# Reshaping a nanobody against a DjlA domain protein

The starting design is a 113-residue nanobody that rests its CDR loops and part of its framework against a largely helical surface. Its target is a co-chaperone DjlA N-terminal domain-containing protein from Bacteroidota. All structures and binding effects here are inferred by computation, not observed.

Target sequence: MSQINFKQAVYAAMVAVAGEDEEVTKQEQRRVDTVFDHFMKLGDKEKKGVMDIWKAKQKDEFTKFVVSELKAYPKPDQMEAYMRIAQYINYAKNEYNQSSNVKLENGVDKARIEITKYWDRANVIKEQLDFTAIEYNAFIQKK

Starting nanobody: QVQLVESGGGLVQPGRSLRLSCAASGYSLSRFDLAWYRQAPGKQRELVASITTKGKTEYADSVKGRFTISRDNGKNTVYLQMNSLKPEDTAVYYCNVQFLDYWGQGTQVTVSS

Modelled complex:
Amino acid sequence: MSQINFKQAVYAAMVAVAGEDEEVTKQEQRRVDTVFDHFMKLGDKEKKGVMDIWKAKQKDEFTKFVVSELKAYPKPDQMEAYMRIAQYINYAKNEYNQSSNVKLENGVDKARIEITKYWDRANVIKEQLDFTAIEYNAFIQKK
Amino acid sequence: QVQLVESGGGLVQPGRSLRLSCAASGYSLSRFDLAWYRQAPGKQRELVASITTKGKTEYADSVKGRFTISRDNGKNTVYLQMNSLKPEDTAVYYCNVQFLDYWGQGTQVTVSS
């Protein structure tokens, strides 16, 4: 039985990708909200509801919760959720590239490290959803 | 930052084989799902084959049984073995770190008598 609505499940999926351990930084939270609000709308109370669940669960437990909530929806909805995750990661990549150009001389490619972490988390979710790469590609081409 | 370079294309007769390679720099491919796409003149880019980090593969129906995607994480490279080539396989072939904006420049495959 669903604890959250579909838009909240998509929001939760972005949080699962963005957050490390049991924390989401202010910058990560702002980025999640920026990307999410561009495509979908949730009120502050609904977003808080998701964040309360995030704070109450360990990372792996939250990821399992997100997968469980998404699998209650048909393939097109699961693919939309994954598309929003991919949009988040691409937005983060572009944001880091703009920042990282100033800091590359410090010897650490922070953008590469962070994007790898986000993609690893996204793959954990994607591998458990009910669509194929071919179905997803057809889905995003229709837009 | 991330660069993908495809190679191995060319002009071949129908029924022949080609092996495409895509080498990456800037990122380790071992942690990413990878794909080959193709685009014929005047058509949209279409997914040909994909391979997950765990080695699970998927193929478009038009190439199933003839094409094989593989990866060599030690060489940071993904391959597409294309057997029994047909004129309709003529296209520019691209590799992609799926589903990011990391695309190679493409390699032309032309299948013609």

Numbering runs sequentially along each chain, without an antibody scheme. The nanobody's Phe32, Phe99 and Leu100 gather around target Trp119, while its Arg31 and Lys54 form salt bridges with target Asp120 and Glu127, respectively. Its Leu47 and Glu58 meet target Ala133 and Ile134.

Each mutant is built on, and compared with, the best design so far: the incumbent. All swaps are in the nanobody.

## Arg31→Tyr

Problem: What does Arg31→Tyr do in CDR1?

Solution: It is predicted to be very damaging. Arginine lies against target Thr116 and pairs with Asp120, whereas the mutant cannot be placed reliably. Losing the positive charge is a plausible cause. The starting design stays.

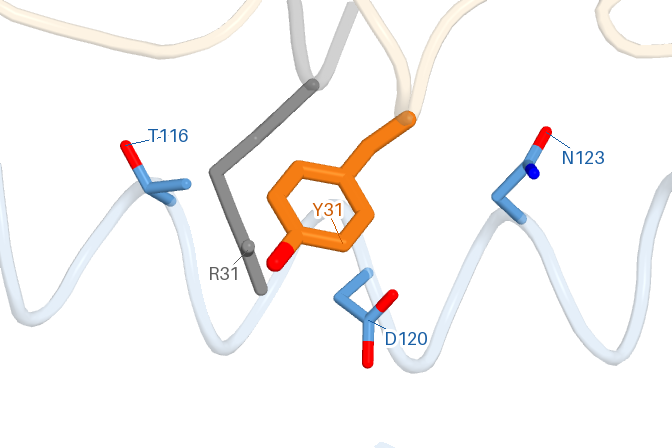
Arg31→Tyr beside target Thr116, Asp120 and Asn123, with the old side chain gray, the new one orange and the target's residues blue. The close-ups each come from a single predicted structure, whose polar contacts are dashed; only those that persist from model to model count as bonds in the text.

## Tyr59→Ile/Phe99→Ser

Problem: How does Tyr59→Ile/Phe99→Ser, spanning CDR2 and CDR3, fare?

Solution: This mutant is predicted to bind far worse and is dropped. Tyr59 only grazes target Ile134, but Phe99 nestles among target Tyr82, Trp119 and Tyr136. Small, polar serine probably leaves that aromatic pocket unfilled, though no dependable pose emerges.

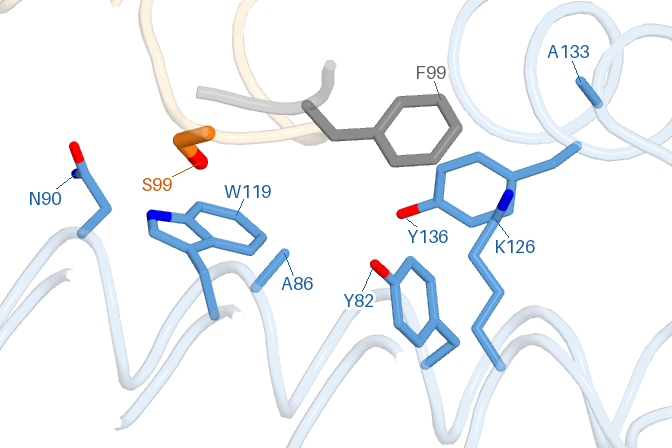
Phe99→Ser among target Tyr82, Trp119 and Tyr136.

## Gly26→Arg

Problem: What follows from Gly26→Arg in CDR1?

Solution: The swap is predicted to strengthen binding. Glycine merely brushes target Arg112, while arginine's long, positive side chain reaches target Asp109 to form a salt bridge, the likely source of the gain. This mutant becomes the incumbent.

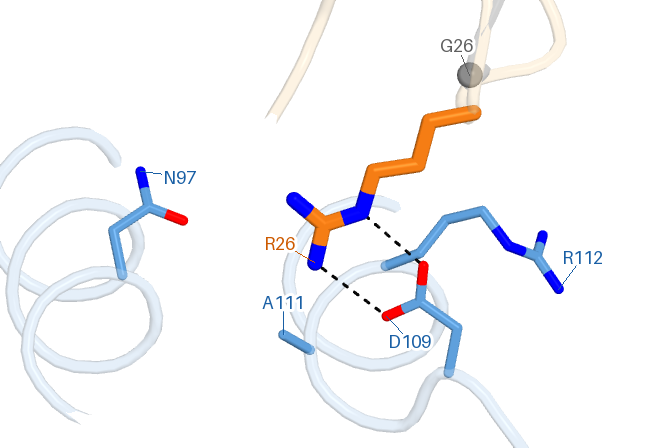
Gly26→Arg near target Asp109 and Arg112.

## Arg26→Gly/Lys54→Arg

Problem: What happens with Arg26→Gly/Lys54→Arg, in CDR1 and CDR2?

Solution: The pair is predicted to weaken binding sharply. The incumbent's Arg26 pairs with target Asp109 and its Lys54 with target Glu127. The mutant's placement is uncertain, so neither swap can be singled out, and both are discarded.

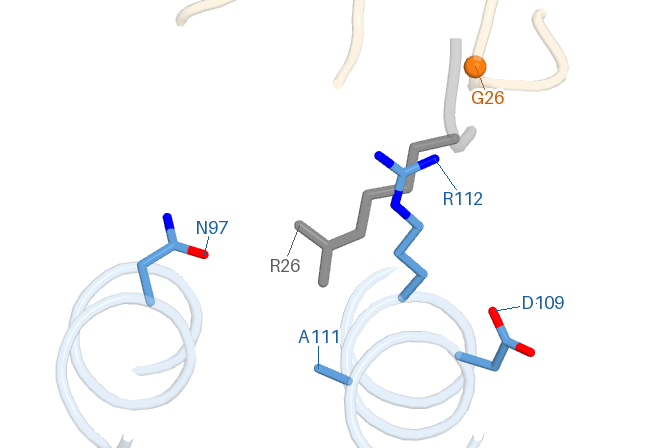
Arg26→Gly near target Asp109 and Arg112.

## Phe32→Tyr/Gln98→Gly

Problem: How do CDR1 and CDR3 respond to Phe32→Tyr/Gln98→Gly?

Solution: The combination is predicted to be very harmful, and the incumbent stands. Phe32 leans on target Trp119, and Gln98 skims target Trp119 and Ala133. An added hydroxyl or a floppier loop might disturb this patch, but there is no trustworthy pose to check.

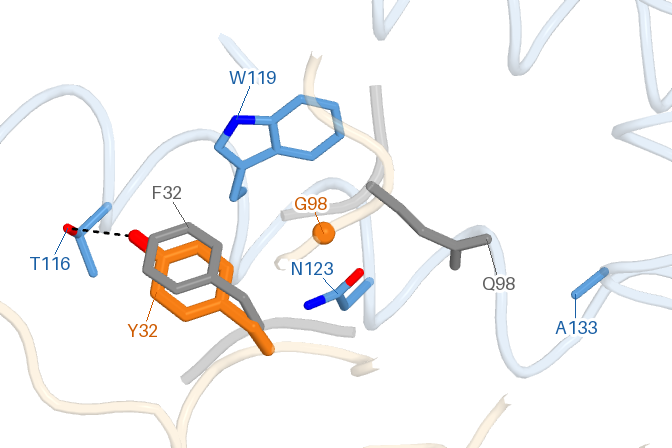
Phe32→Tyr/Gln98→Gly around target Trp119 and Ala133.

## Tyr59→Gln/Asp101→Gln

Problem: What comes of Tyr59→Gln/Asp101→Gln, in CDR2 and CDR3?

Solution: The mutant is predicted to bind much more weakly and is set aside. Tyr59 has only glancing contact with target Ile134, as does Asp101 with target Asn90 and Lys93, yet the mutant finds no convincing fit. These contacts do not explain the loss.

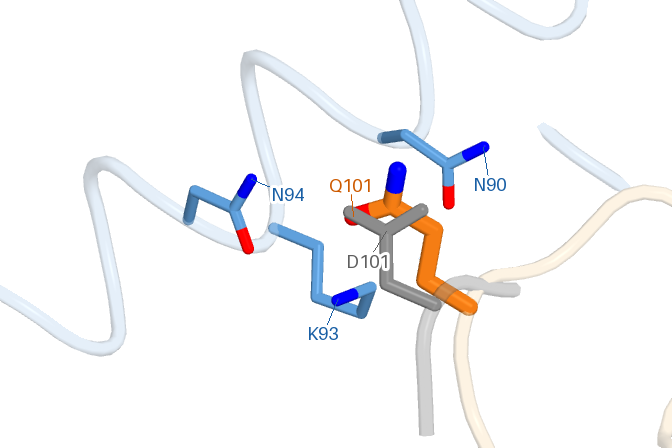
Asp101→Gln, overlaid on the earlier design's pose, near target Asn90, Lys93 and Asn94.

## Phe32→His/Phe99→Tyr

Problem: What is the effect of exchanging rings through Phe32→His/Phe99→Tyr?

Solution: It is predicted to be severely damaging. His32 still meets target Trp119. Tyr99 keeps phenylalanine's aromatic partners and adds target Lys126, but loses a backbone hydrogen bond to target Asn90. Although the nanobody's Arg31 gains contacts, more polar rings may suit this greasy patch poorly. Both phenylalanines stay.

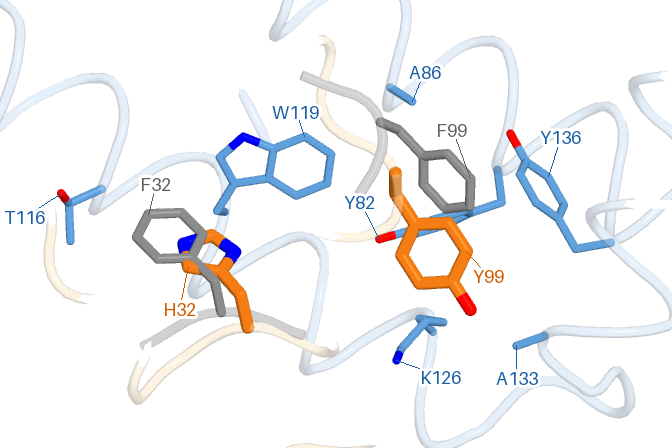
Phe32→His/Phe99→Tyr with target Tyr82, Trp119, Lys126 and Tyr136.

## Arg31→Lys

Problem: Where does Arg31→Lys in CDR1 lead?

Solution: The mutant is predicted to bind worse, so arginine remains. Lysine preserves the packing against target Thr116 and the salt bridge to Asp120, and even adds a backbone hydrogen bond to Trp119. The contacts leave the decline unexplained, but charge alone seems insufficient.

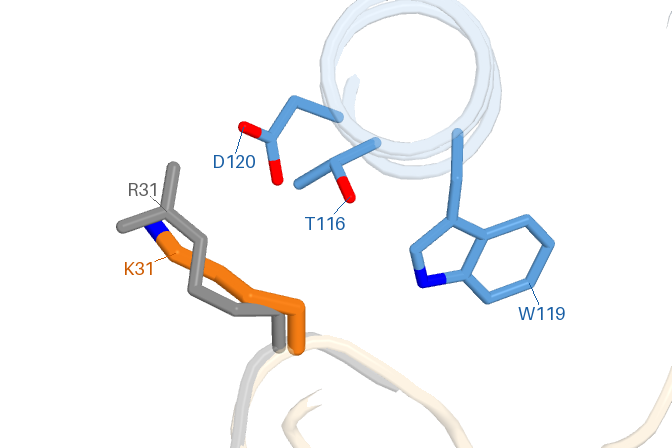
Arg31→Lys beside target Thr116, Trp119 and Asp120.

## Phe99→Leu/Tyr102→Glu

Problem: How does Phe99→Leu/Tyr102→Glu play out in CDR3?

Solution: The pair is predicted to be advantageous and is carried forward. Leu99 remains against target Tyr82 and Trp119, trading Tyr136 for Ala86. Glu102 rests on target Lys93, like the tyrosine it replaces, and adds salt bridges to target Lys93 and Arg112.

Elsewhere, the nanobody's Arg26 and Gln98 gain backbone hydrogen bonds to target Asp109 and Trp119, while its Lys54 loses its salt bridge. An acid facing a basic patch plausibly helps, though the swaps are not tested separately.

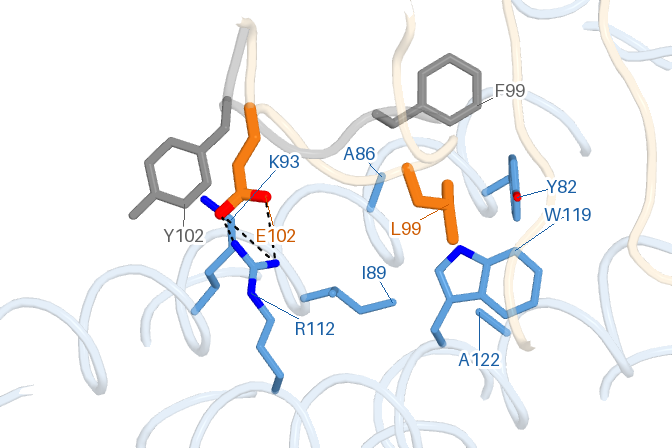
Phe99→Leu/Tyr102→Glu with target Tyr82, Ala86, Lys93, Arg112 and Trp119.

## Asp33→Gly/Leu100→Met

Problem: What does Asp33→Gly/Leu100→Met do across CDR1 and CDR3?

Solution: It is predicted to weaken binding greatly and is not kept. Met100 settles onto target Trp119, where leucine only skirts nearby residues. However, Gly33 gives up aspartate's packing on that ring, and the nanobody's Glu58 loses its hydrogen bond to target Ile134's backbone. Those losses may outweigh the added packing.

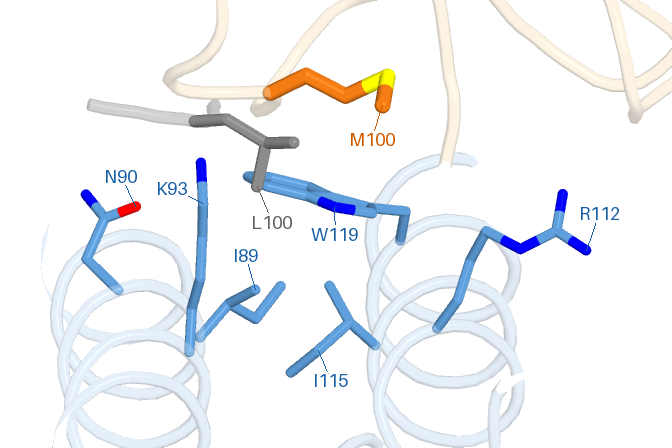
Leu100→Met near target Ile89, Ile115 and Trp119.

## Asp33→Ile/Leu100→Asn

Problem: How does Asp33→Ile/Leu100→Asn fare at the same positions?

Solution: This mutant is predicted to bind far more weakly, leaving the incumbent in place. Ile33 meets target Asn123 and Lys126 instead of Trp119, which polar Asn100 hardly reaches. The nanobody shifts, and its Leu99 loses target Tyr82. New hydrogen bonds from its Thr53 to target Glu127 apparently cannot compensate.

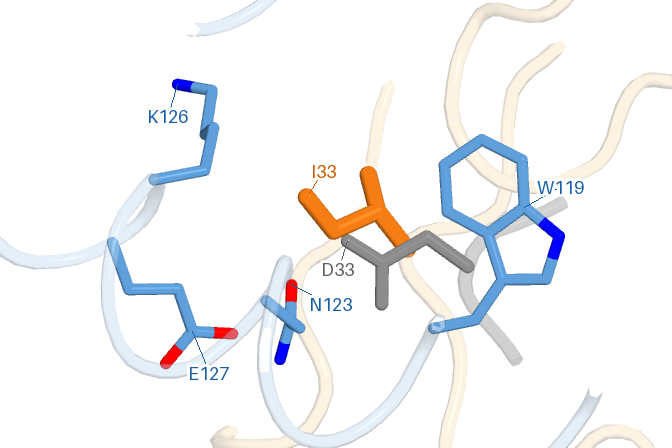
Asp33→Ile beside target Trp119, Asn123 and Lys126.

## Leu100→Trp/Asp101→Asn

Problem: What results from Leu100→Trp/Asp101→Asn in CDR3?

Solution: The swaps are predicted to be highly damaging and are dropped. Leu100 sits loosely by target Ile89 and Ile115, and Asp101 makes a backbone hydrogen bond to target Asn90. Tryptophan's bulk or the lost charge could be responsible, but the mutant's position is unresolved.

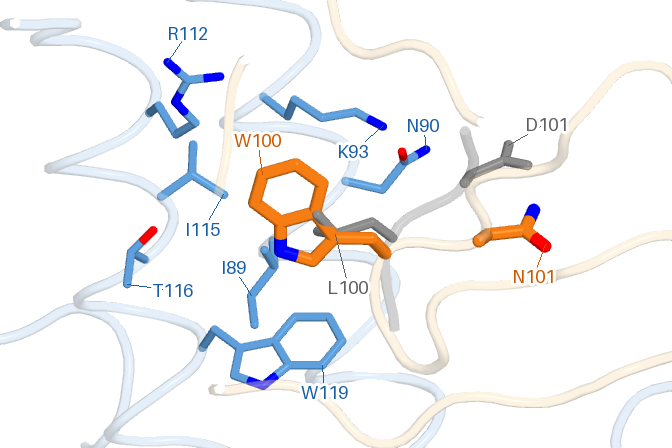
Leu100→Trp/Asp101→Asn near target Ile89, Asn90 and Ile115.

## Arg26→Gly/Leu99→His

Problem: What happens with Arg26→Gly/Leu99→His, in CDR1 and CDR3?

Solution: The mutant is predicted to bind much worse, and the incumbent holds. Gly26 loses the backbone hydrogen bond to target Asp109. His99 stays in the pocket and hydrogen-bonds to target Tyr82, and polar contacts form elsewhere. Burying a polar ring may cost more than these repay, though removing arginine could also matter.

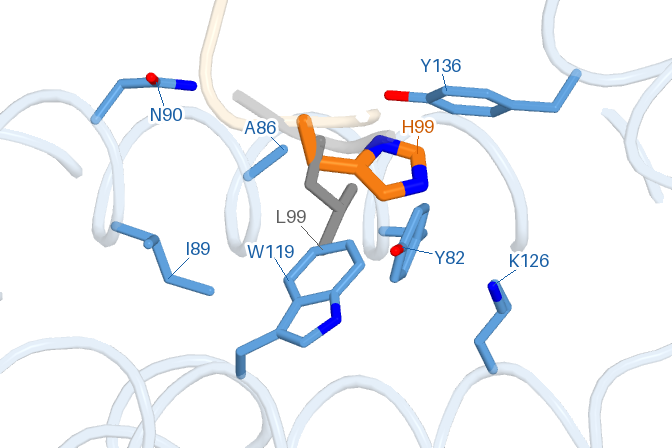
Leu99→His among target Tyr82, Trp119 and Tyr136.

## Asp33→Asn/Thr53→Ile

Problem: How do CDR1 and CDR2 respond to Asp33→Asn/Thr53→Ile?

Solution: This mutant is predicted to bind more tightly and takes over as incumbent. Asn33 keeps the packing on target Trp119 and adds a hydrogen bond to target Asn123. Ile53 presses against the tryptophan that threonine only grazes, and the nanobody's Leu100 joins it.

Fuller burial of that ring and the neutral amide may together outweigh the loss of Arg26's backbone bond to target Asp109 and Glu102's salt bridge to target Lys93.

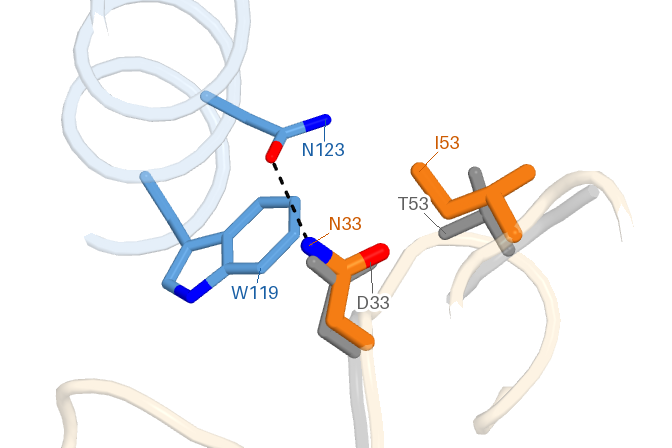
Asp33→Asn/Thr53→Ile beside target Trp119 and Asn123.

## Leu100→Ile/Glu102→Pro

Problem: What comes of Leu100→Ile/Glu102→Pro in CDR3?

Solution: The pair is predicted to be very harmful and is rejected. Leu100 covers target Trp119, and Glu102 pairs with target Arg112. No credible pose emerges for the mutant, perhaps because proline removes the charge and constrains the backbone, or because isoleucine branches differently.

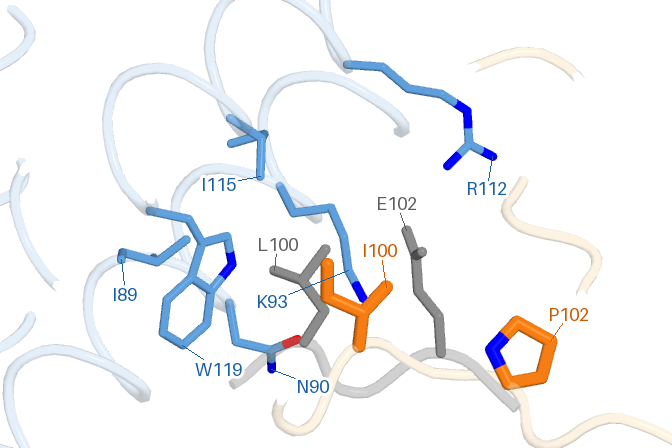
Leu100→Ile/Glu102→Pro with target Lys93, Arg112 and Trp119.

## The resulting design and the target's preferences

The best design combines Gly26→Arg/Asp33→Asn/Thr53→Ile/Phe99→Leu/Tyr102→Glu. It is predicted to bind far better than the start, with a confidently modelled interface.

Final nanobody: QVQLVESGGGLVQPGRSLRLSCAASRYSLSRFNLAWYRQAPGKQRELVASITIKGKTEYADSVKGRFTISRDNGKNTVYLQMNSLKPEDTAVYYCNVQLLDEWGQGTQVTVSS

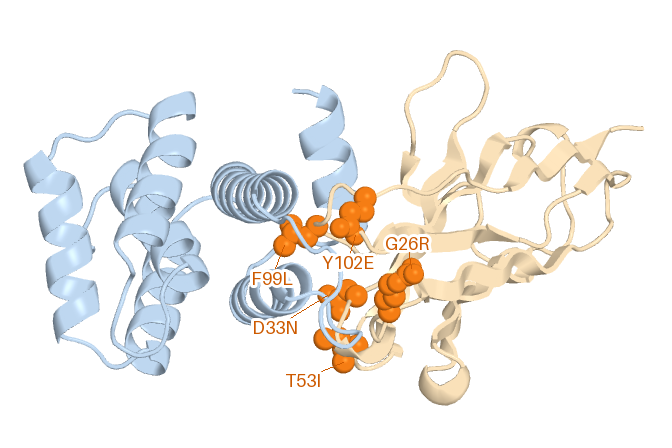
The final complex, with the target pale blue, the nanobody pale orange and side chains that differ from the start as orange spheres.

The predictions favor surrounding target Trp119 with hydrophobic side chains, here the nanobody's Phe32, Ile53, Leu99 and Leu100, while its Asn33 offers an amide to target Asn123. Around that core, they favor arginine at nanobody position 31 facing target Asp120, and glutamate at 102 facing target Arg112. Arg26 is the only swap predicted to help in isolation, although its salt bridge does not persist in the final model. The nanobody's Arg45, Leu47 and Glu58 hold a neighboring patch but are never varied.

The predictions disfavor tyrosine or lysine at nanobody position 31. With less certainty, because the swaps come in pairs, they also argue against more polar side chains at 32 and 99, glycine or isoleucine at 33, and replacing Leu100 or Asp101.